Side-chain replacements in a minibinder against a Hymenobacter DUF2004 protein

The target is a DUF2004 domain-containing protein from Hymenobacter. Its site combines an exposed strand at the C-terminus, a helical surface rich in acidic residues, and neighbouring loops that carry tyrosines.

Target sequence: MNYLLPYFGEINPAQLEEYYQTTAVVKDLTVNLDLNFEHKTISPEVLRAIEEFLNHLTRWDGHNHAALEQDFAADGETADHITFYFDELDEAELSALLPAETSPDARAFRLLKELKLIRVGFYPDGKYDEEQFATFDYALYLAGEPSNQLLAVKTDEQGKVHHITWES

Starting binder, 69 residues: RRRIIYLVFPIRETDKGKYVFIFENGGKYYLLIIFKDSKGVRARFKRISKEEFLELKKKHPVRRVRIRI

This is the structural model for those sequences.
Amino acid sequence: MNYLLPYFGEINPAQLEEYYQTTAVVKDLTVNLDLNFEHKTISPEVLRAIEEFLNHLTRWDGHNHAALEQDFAADGETADHITFYFDELDEAELSALLPAETSPDARAFRLLKELKLIRVGFYPDGKYDEEQFATFDYALYLAGEPSNQLLAVKTDEQGKVHHITWES
Amino acid sequence: RRRIIYLVFPIRETDKGKYVFIFENGGKYYLLIIFKDSKGVRARFKRISKEEFLELKKKHPVRRVRIRI
């Protein structure tokens, strides 16, 4: 019996494709969503967990931004990612991303606020050796396009952040 | 801008094509891990200590190259 998932439509838990992709609007941004399955079958309970998770994307996004701020303050990989941009972008590029009144001491934290959710990926059965249920990819937009440099926030089924990684 | 980093030959051999490099940026030291997933060929950064960086540099036939990340 097919299962109806938000955004993805009908999924057959007895005849899974390896990959499903769609989009959603989260806080007025178009976000890519994908499902990644190692196996051709999955319990309906797992699809229910994905459904419940999908109903709270805006909440998870807010929670993740708070986690990024905490990670930044602790000099974690969020800080490494932001520092990389100050090294890579020239002043004109940085000024285009930041409000004109941004004080020099506030620039890094303000740039962190410009990270946007671009993708949520689900890995419910360990495809690619992924241990975490969901990955949220955050990027800066440079000249209207998301950067290829990502901060990936990895969570369990309840949206708890397990770790944050700088990826490209 | 270009960053000068060191390339380290694979430290962990897997059939999944993972490659590990080391580099330094802003007084901090990193592994750069190349892997593949549904999004293609990807890189992940992991901070390491200066001591670990120097040890890896000594243990491996490392060739210094310039790459842009």

All structures and binding effects described here are computed, and experiments might show something different. Each candidate is made by replacing binder residues in the running best, initially the starting binder, and is compared with it.

The first candidate carries Lys16→Pro/Ala43→Leu. Lys16, in a binder loop, forms a salt bridge with target Asp129, and Ala43, in strand 4, pairs backbone to backbone with target Ser168. Predicted binding is reduced, and no reliable bound arrangement emerges. Loss of the charge pair or crowding beside the paired strands could be responsible.

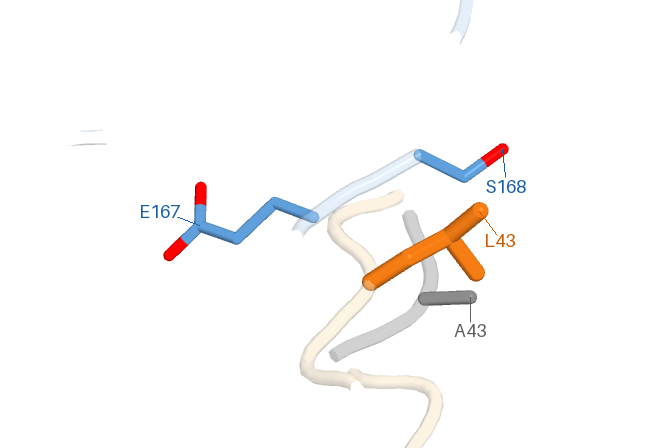
Ala43→Leu is overlaid on the earlier pose near target Glu167 and Ser168, with the old side chain gray, the new one orange and target residues blue. Here and below, any dashes link polar atoms that lie close in one sampled model; the text follows the consensus of the predictions, so the two can differ.

Arg44→His/Phe45→Ile/Arg47→Lys alters strand 4. Binder Arg44 forms a salt bridge with target Glu167, Phe45 packs and pairs its backbone with target Trp166, and Arg47 bridges to target Asp75 and Asp80. The modelled interaction gets weaker, leaving the binder's position uncertain. The arginine salt bridges may matter in this design, although no replacement is tested alone.

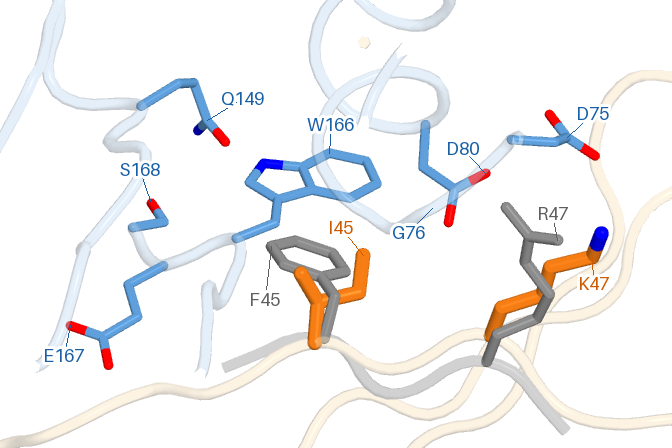
Phe45→Ile/Arg47→Lys is overlaid on the earlier pose near target Asp75, Asp80 and Trp166.

Lys28→Tyr/Phe45→Tyr/Arg47→His revisits positions 45 and 47 and adds Lys28 of strand 3, which also pairs with target Asp75 and Asp80. The combination is predicted to be harmful. The binder cannot be placed with confidence, plausibly because it offers less positive charge to this acidic patch.

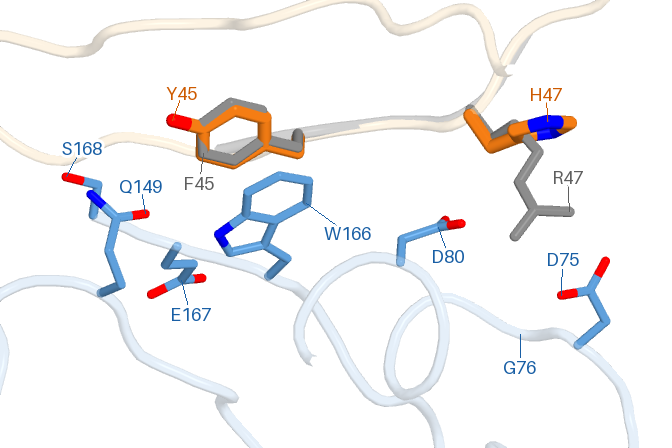
Phe45→Tyr/Arg47→His is overlaid on the earlier pose near target Asp75, Asp80 and Trp166.

The next candidate is Gly26→Lys/Asp37→Glu/Phe45→Ile. Loop residue Gly26 has no lasting target contact, Asp37 in strand 3 rests against target Tyr128, and Phe45 lies on target Trp166. Predicted binding is greatly improved, and this becomes the running best. Lys26 lies against target Asp87 and hydrogen-bonds to its backbone, Glu37 stays on target Tyr128, and Ile45 keeps the strand pairing while also touching target Glu167. Binder Lys28 switches from target Asp80 to Asp87, and binder Asn25 gains a hydrogen bond to target Glu88. Added positive charge by the acidic helix and a strand-favoring isoleucine may both help, but Phe45→Ile also appears in a weaker candidate and cannot take the credit alone.

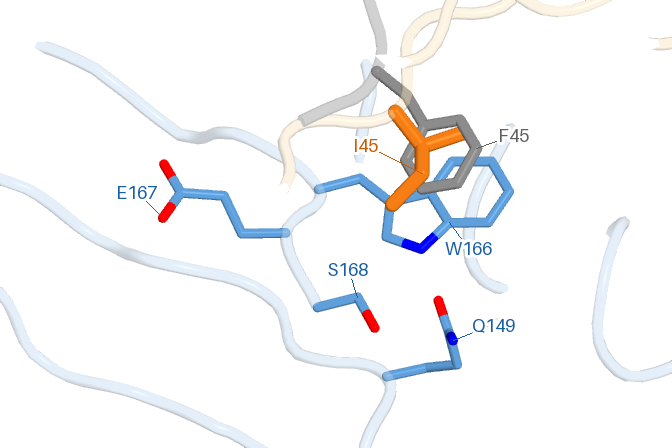
Phe45→Ile is shown with target Gln149, Trp166, Glu167 and Ser168.

Ile34→Glu/Arg47→Lys changes a strand 3 residue with no steady partner and the arginine that now packs and forms a salt bridge with target Asp80. The modelled interaction gets stronger, so both replacements are carried forward. Glu34 likewise has no steady partner, and Lys47 touches target Asp80 without the salt bridge. Binder Lys36 and Ile45 gain packing against target Tyr128 and Ser168 respectively, while contacts with target Phe84 and Gln149 are lost elsewhere. These shifts do not clearly explain the gain.

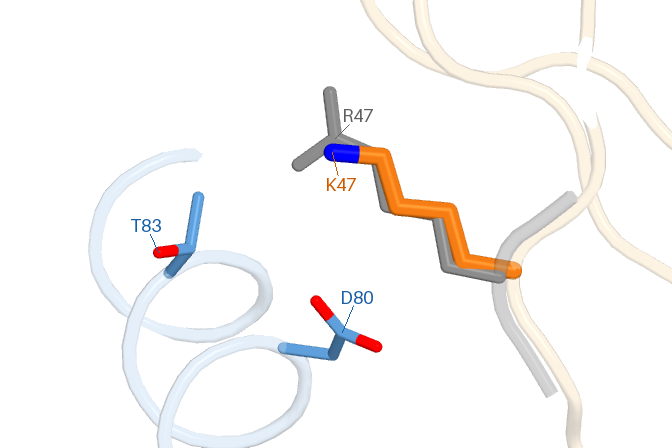
Arg47→Lys is shown with target Asp80 and Thr83.

In Lys39→Asn/Arg42→Val/Ala43→Ser, the original loop lysine only grazes target Tyr19 and Gln21. Arg42 in strand 4 forms salt bridges with target Asp137 and Glu167, despite the nearby target Arg119, and Ala43 pairs with target Ser168. Predicted binding is sharply reduced. Asn39 hydrogen-bonds to target Tyr19 and Ser43 preserves the backbone pairing, but Val42 merely rests against target Glu167. Losing the arginine's salt bridges is the likeliest cause.

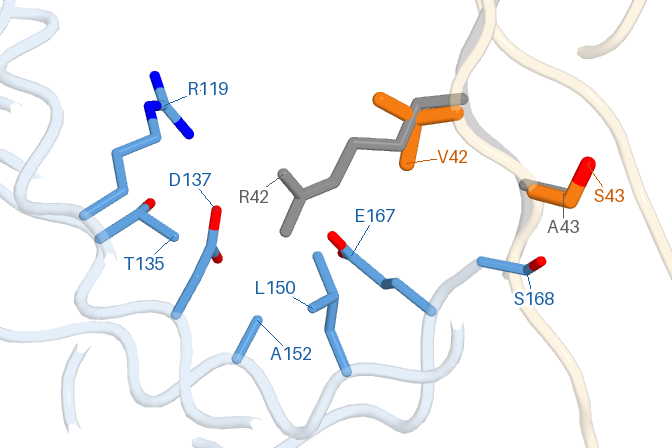
Arg42→Val/Ala43→Ser is shown with target Arg119, Asp137, Glu167 and Ser168.

Ser38→Met/Arg44→Glu/Ile69→Val replaces a loop serine lying against target Tyr19 and Tyr128, an arginine against target Thr165, and the terminal isoleucine against target Phe84 and Gln149. The modelled interaction gets much weaker, with no dependable pose. Methionine may be too large for the space by the tyrosines, and glutamate may be repelled by the acidic surface.

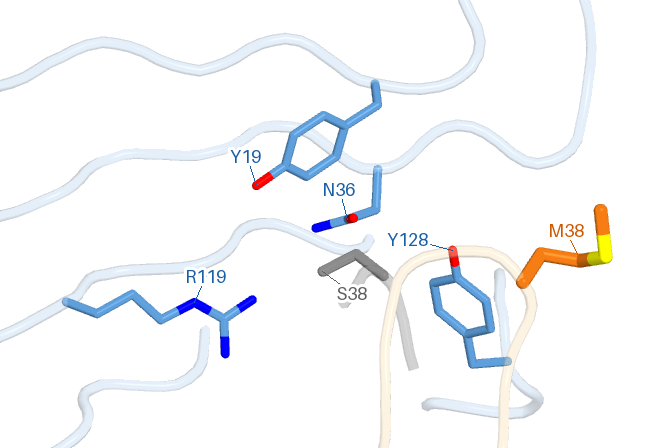
Ser38→Met is overlaid on the earlier pose near target Tyr19 and Tyr128.

Lys28→His/Ser38→Asp/Arg44→Gly changes the same serine and arginine, along with the lysine that touches target Thr83 and pairs with target Asp87. This set is predicted to be very harmful, and the complex is poorly defined. Possible reasons are the loss of positive charge, an added acid, and a flexible glycine within the pairing strand.

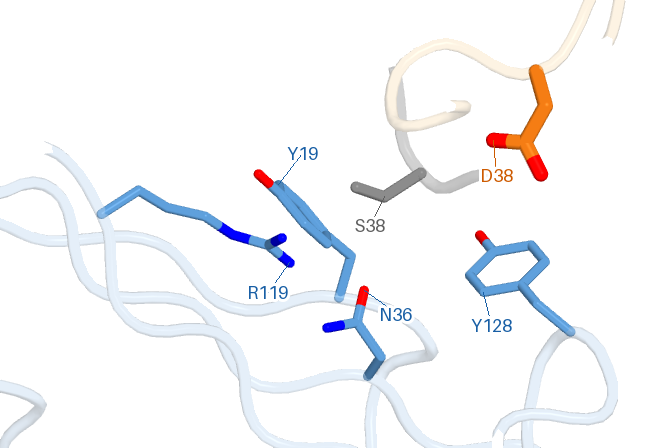
Ser38→Asp is overlaid on the earlier pose near target Tyr19 and Tyr128.

Tyr30→Met/Glu37→Gln/Ile69→Leu follows. Tyr30 in strand 3 contacts target Trp166, Glu37 hydrogen-bonds to target Tyr123 and lies against it and target Tyr128, and Ile69 touches target Phe84 and Gln149. Predicted binding is reduced. Met30 and Leu69 keep their partners, but Gln37 retains only packing with target Tyr123, and binder Ser38 loses its packing against the tyrosines. A looser fit in this region may account for the decline.

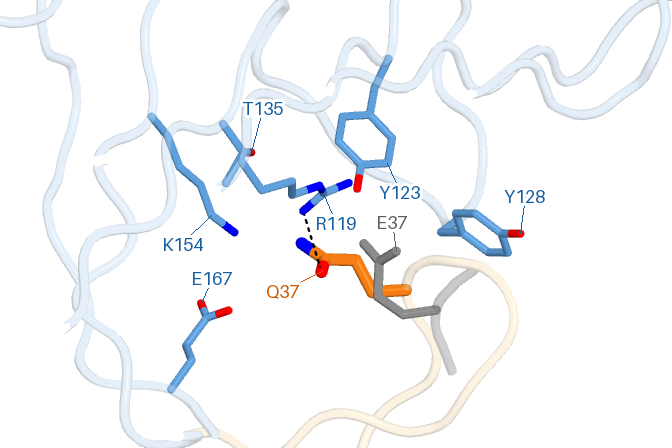
Glu37→Gln is shown with target Arg119, Tyr123 and Tyr128.

Arg3→Ser/Lys36→Leu/Lys47→Asn involves a loop arginine with no stable contact, a strand 3 lysine against target Tyr128, and the lysine against target Asp80. The modelled interaction gets weaker. Ser3 remains free and Leu36 keeps the tyrosine contact, while Asn47 scarcely reaches target Asp80. With so little else changing, the lower positive charge is a reasonable suspect.

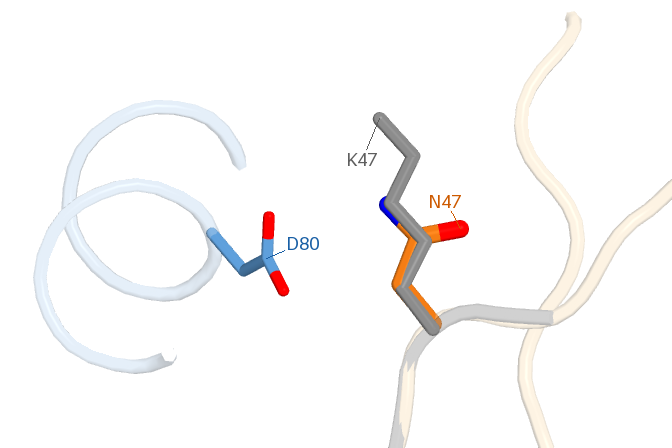
Lys47→Asn is shown with target Asp80.

Arg2→Ala/Lys36→Ser/Arg42→Tyr replaces a loop arginine paired with target Asp90, the lysine on target Tyr128, and the arginine bridging target Asp137 and Glu167. Predicted binding is greatly reduced, and the binder finds no convincing placement. Neither alanine nor tyrosine can reproduce those salt bridges, which probably contributes.

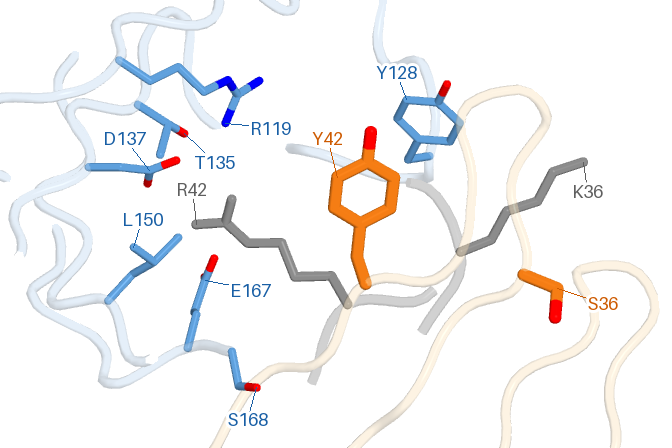
Lys36→Ser/Arg42→Tyr is shown with target Tyr128, Asp137 and Glu167.

Tyr6→Met/Arg42→Gln/Ile45→Val again includes the bridging arginine. Tyr6 in strand 1 lies against target Phe84 and Glu88 and hydrogen-bonds to the latter, while Ile45 runs along target Trp166 to Ser168. The replacements are predicted to be strongly harmful, with no trustworthy pose. A neutral residue at position 42 again accompanies a large loss, although removing the aromatic ring and shortening the isoleucine could also matter.

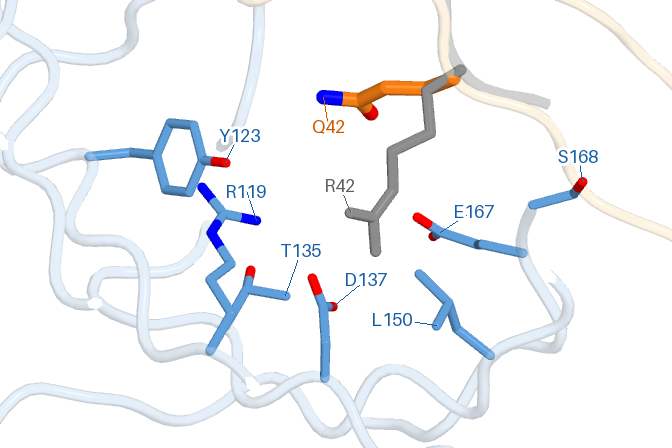
Arg42→Gln is overlaid on the earlier pose near target Arg119, Asp137 and Glu167.

Lys28→Asn/Ile45→Tyr changes the lysine paired with target Asp87 and the isoleucine paired with target Trp166. Predicted binding is reduced. Asn28 offers a hydrogen bond in place of the salt bridge and no longer touches target Thr83. Tyr45 keeps the strand pairing and adds hydrogen bonds to target Gln149 and Ser168. Either these fail to offset the lost charge, or the bulkier ring has a cost that the contacts do not reveal.

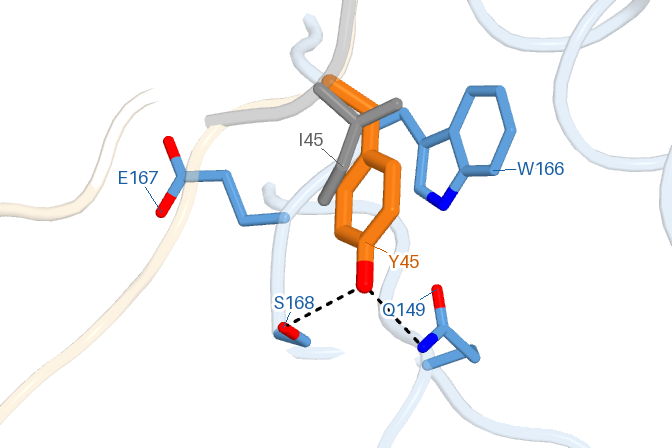
Ile45→Tyr is shown with target Gln149, Trp166, Glu167 and Ser168.

In Arg1→Leu/Pro10→Phe/Phe35→Trp, neither the N-terminal arginine nor the strand 1 proline has a steady target contact, and Phe35 in strand 3 only brushes target Glu167. The set is predicted to be helpful and becomes the running best. Leu1 settles against target Tyr85, and Trp35 meets target Tyr128 as binder Lys36 and Ser38 give up their packing there. Phe10 has no steady partner. Binder Arg3 and Lys16 gain salt bridges to target Glu93 and Asp129 respectively. Nonpolar cover for the tyrosines may contribute, though the individual effects cannot be separated.

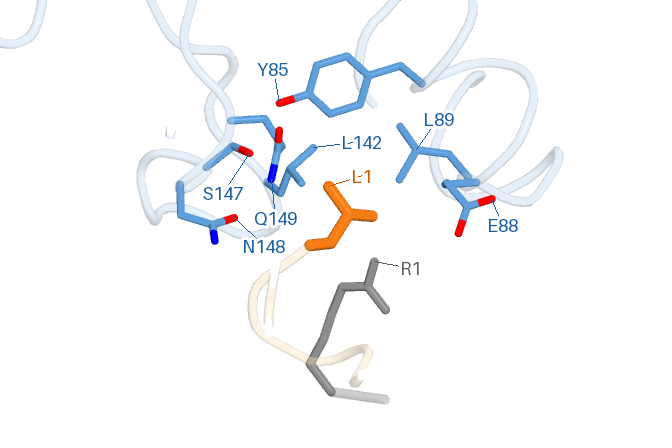
Arg1→Leu is shown near target Tyr85, Leu89 and Leu142, with the old binder overlaid on the new pose.

Leu1→Gly/Lys36→Gly/Ile45→Tyr replaces the leucine on target Tyr85, a lysine now only skimming target Tyr128, and the isoleucine on target Trp166 and Glu167. The modelled interaction gets far weaker. Gly1 leaves the tyrosine, Gly36 has no lasting contact, and Tyr45 again hydrogen-bonds to target Gln149 and Ser168. Lost nonpolar packing and a more flexible strand 3 are plausible causes, and the tyrosine's extra bonds again do not prevent a decline.

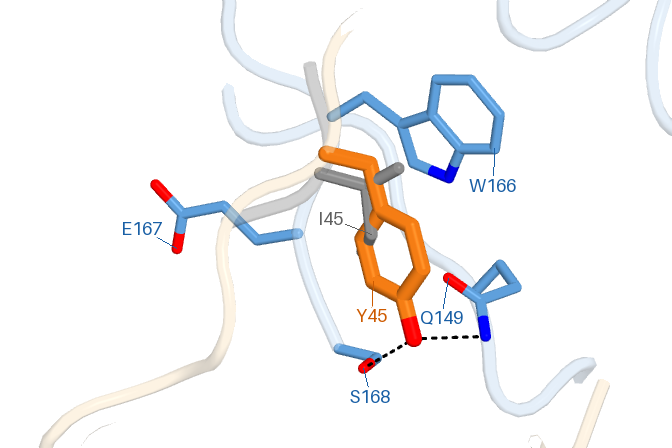
Ile45→Tyr is shown beside target Gln149 and Trp166 to Ser168.

Arg3→Lys/Asn25→Glu/Arg42→Tyr changes residues that all face acids. Arg3 pairs with target Glu93, Asn25 in strand 2 hydrogen-bonds to target Glu88, and Arg42 bridges target Asp137 and Glu167. Predicted binding is severely reduced, and the binding geometry is unresolved. This fits the other replacements of Arg42, and repulsion between binder Glu25 and target Glu88 may add to the loss.

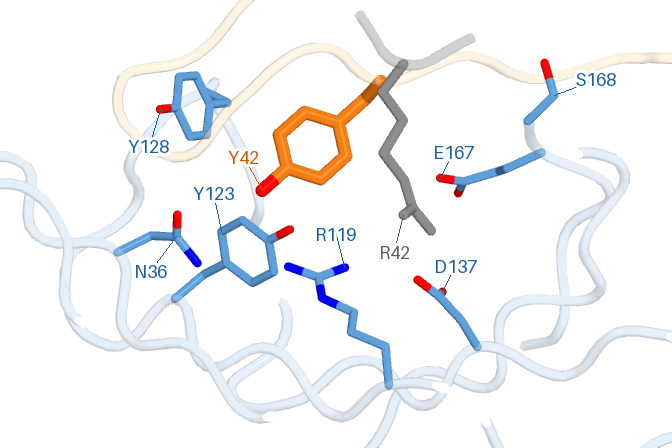
Arg42→Tyr is overlaid on the earlier pose near target Arg119, Asp137 and Glu167.

Leu1→Gln/Tyr30→Leu/Glu37→Gln alters the residues resting on target Tyr85, on target Trp166, and on target Tyr123 and Tyr128, respectively. Together they are predicted to be harmful. Gln1 moves to target Asn148, Leu30 stays on the tryptophan, and Gln37 keeps the hydrogen bond to target Tyr123. Binder Arg3 loses its salt bridge, suggesting that a less well anchored N-terminus is part of the cause.

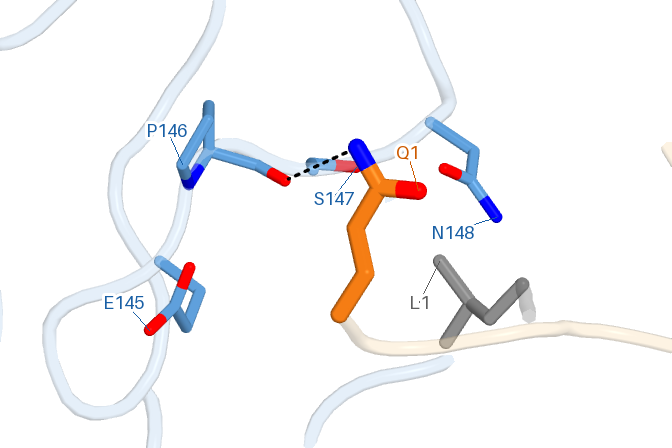
Leu1→Gln is shown near target Glu145 to Asn148, with the old binder overlaid on the new pose.

In Asn25→Arg/Lys26→Asn/Ile69→Ser, the original Asn25 hydrogen-bonds to target Glu88, Lys26 engages target Asp87 and Glu88, and Ile69 makes backbone hydrogen bonds with target Asn148 and Gln149. Predicted binding is essentially unchanged, and the running best is retained. Arg25 takes over the salt bridge to target Glu88, Asn26 hydrogen-bonds to the same acid, and Ser69 keeps the bond to target Asn148. Moving the positive charge to the adjacent position appears to be an even trade.

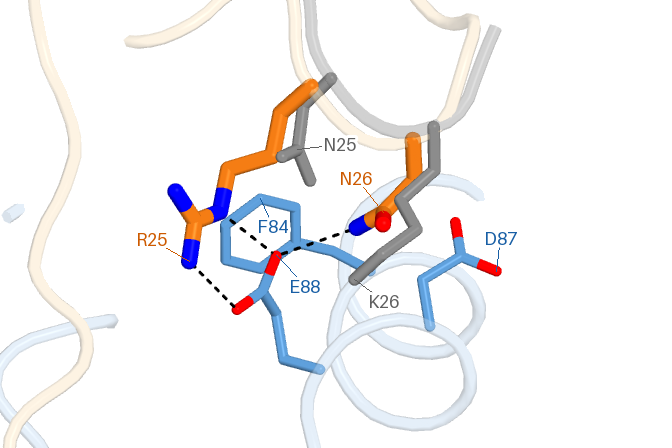
Asn25→Arg/Lys26→Asn is shown with target Phe84, Asp87 and Glu88.

The best design overall combines Gly26→Lys/Asp37→Glu/Phe45→Ile, Ile34→Glu/Arg47→Lys and Arg1→Leu/Pro10→Phe/Phe35→Trp. Its predicted binding is greatly improved over the start, and its interface is modelled with confidence.

Final sequence: LRRIIYLVFFIRETDKGKYVFIFENKGKYYLLIEWKESKGVRARIKKISKEEFLELKKKHPVRRVRIRI

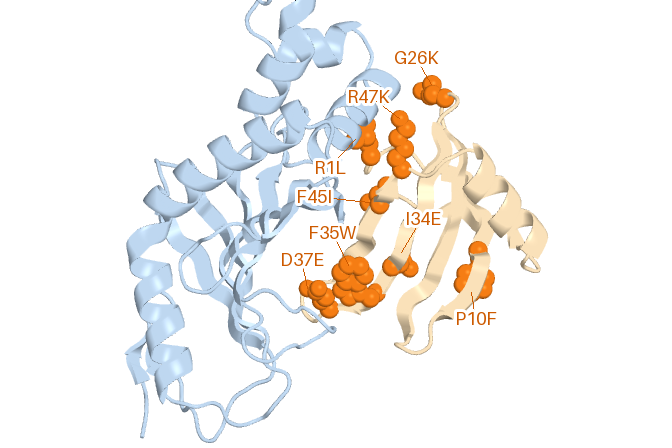
The whole final complex is shown with the target pale blue, the binder pale orange and side chains that differ from the start as orange spheres.

The predictions favor a binder whose strand 4 pairs with the target's C-terminal strand, through the backbones of binder Ala43 and Ile45 and target Ser168 and Trp166. Binder Tyr30 adds packing against that tryptophan. The most consistent side-chain preference is for arginine at binder position 42, reaching target Asp137 and Glu167: every candidate lacking it has much weaker predicted binding, although each carries other replacements too.

Along the target's acidic helix, the predictions favor positive and hydrogen-bonding side chains. Binder Lys28 meets target Asp87, Lys47 lies by target Asp80, and a basic residue at position 25 or 26 joins binder Tyr6 at target Glu88. The target's tyrosines appear to suit leucine at binder position 1 against Tyr85, tryptophan at 35 against Tyr128, glutamate at 37 against Tyr123, and a small serine at 38 against Tyr19.

The predictions disfavor removing positive charges that face target acids, placing acids at binder positions 25, 38 or 44, and introducing glycine into the interface strands. Tyrosine at position 45 appears only in weaker candidates, even where it adds hydrogen bonds, so extra contacts alone are a poor guide. Because all replacements are made in groups, each single-position preference remains an inference.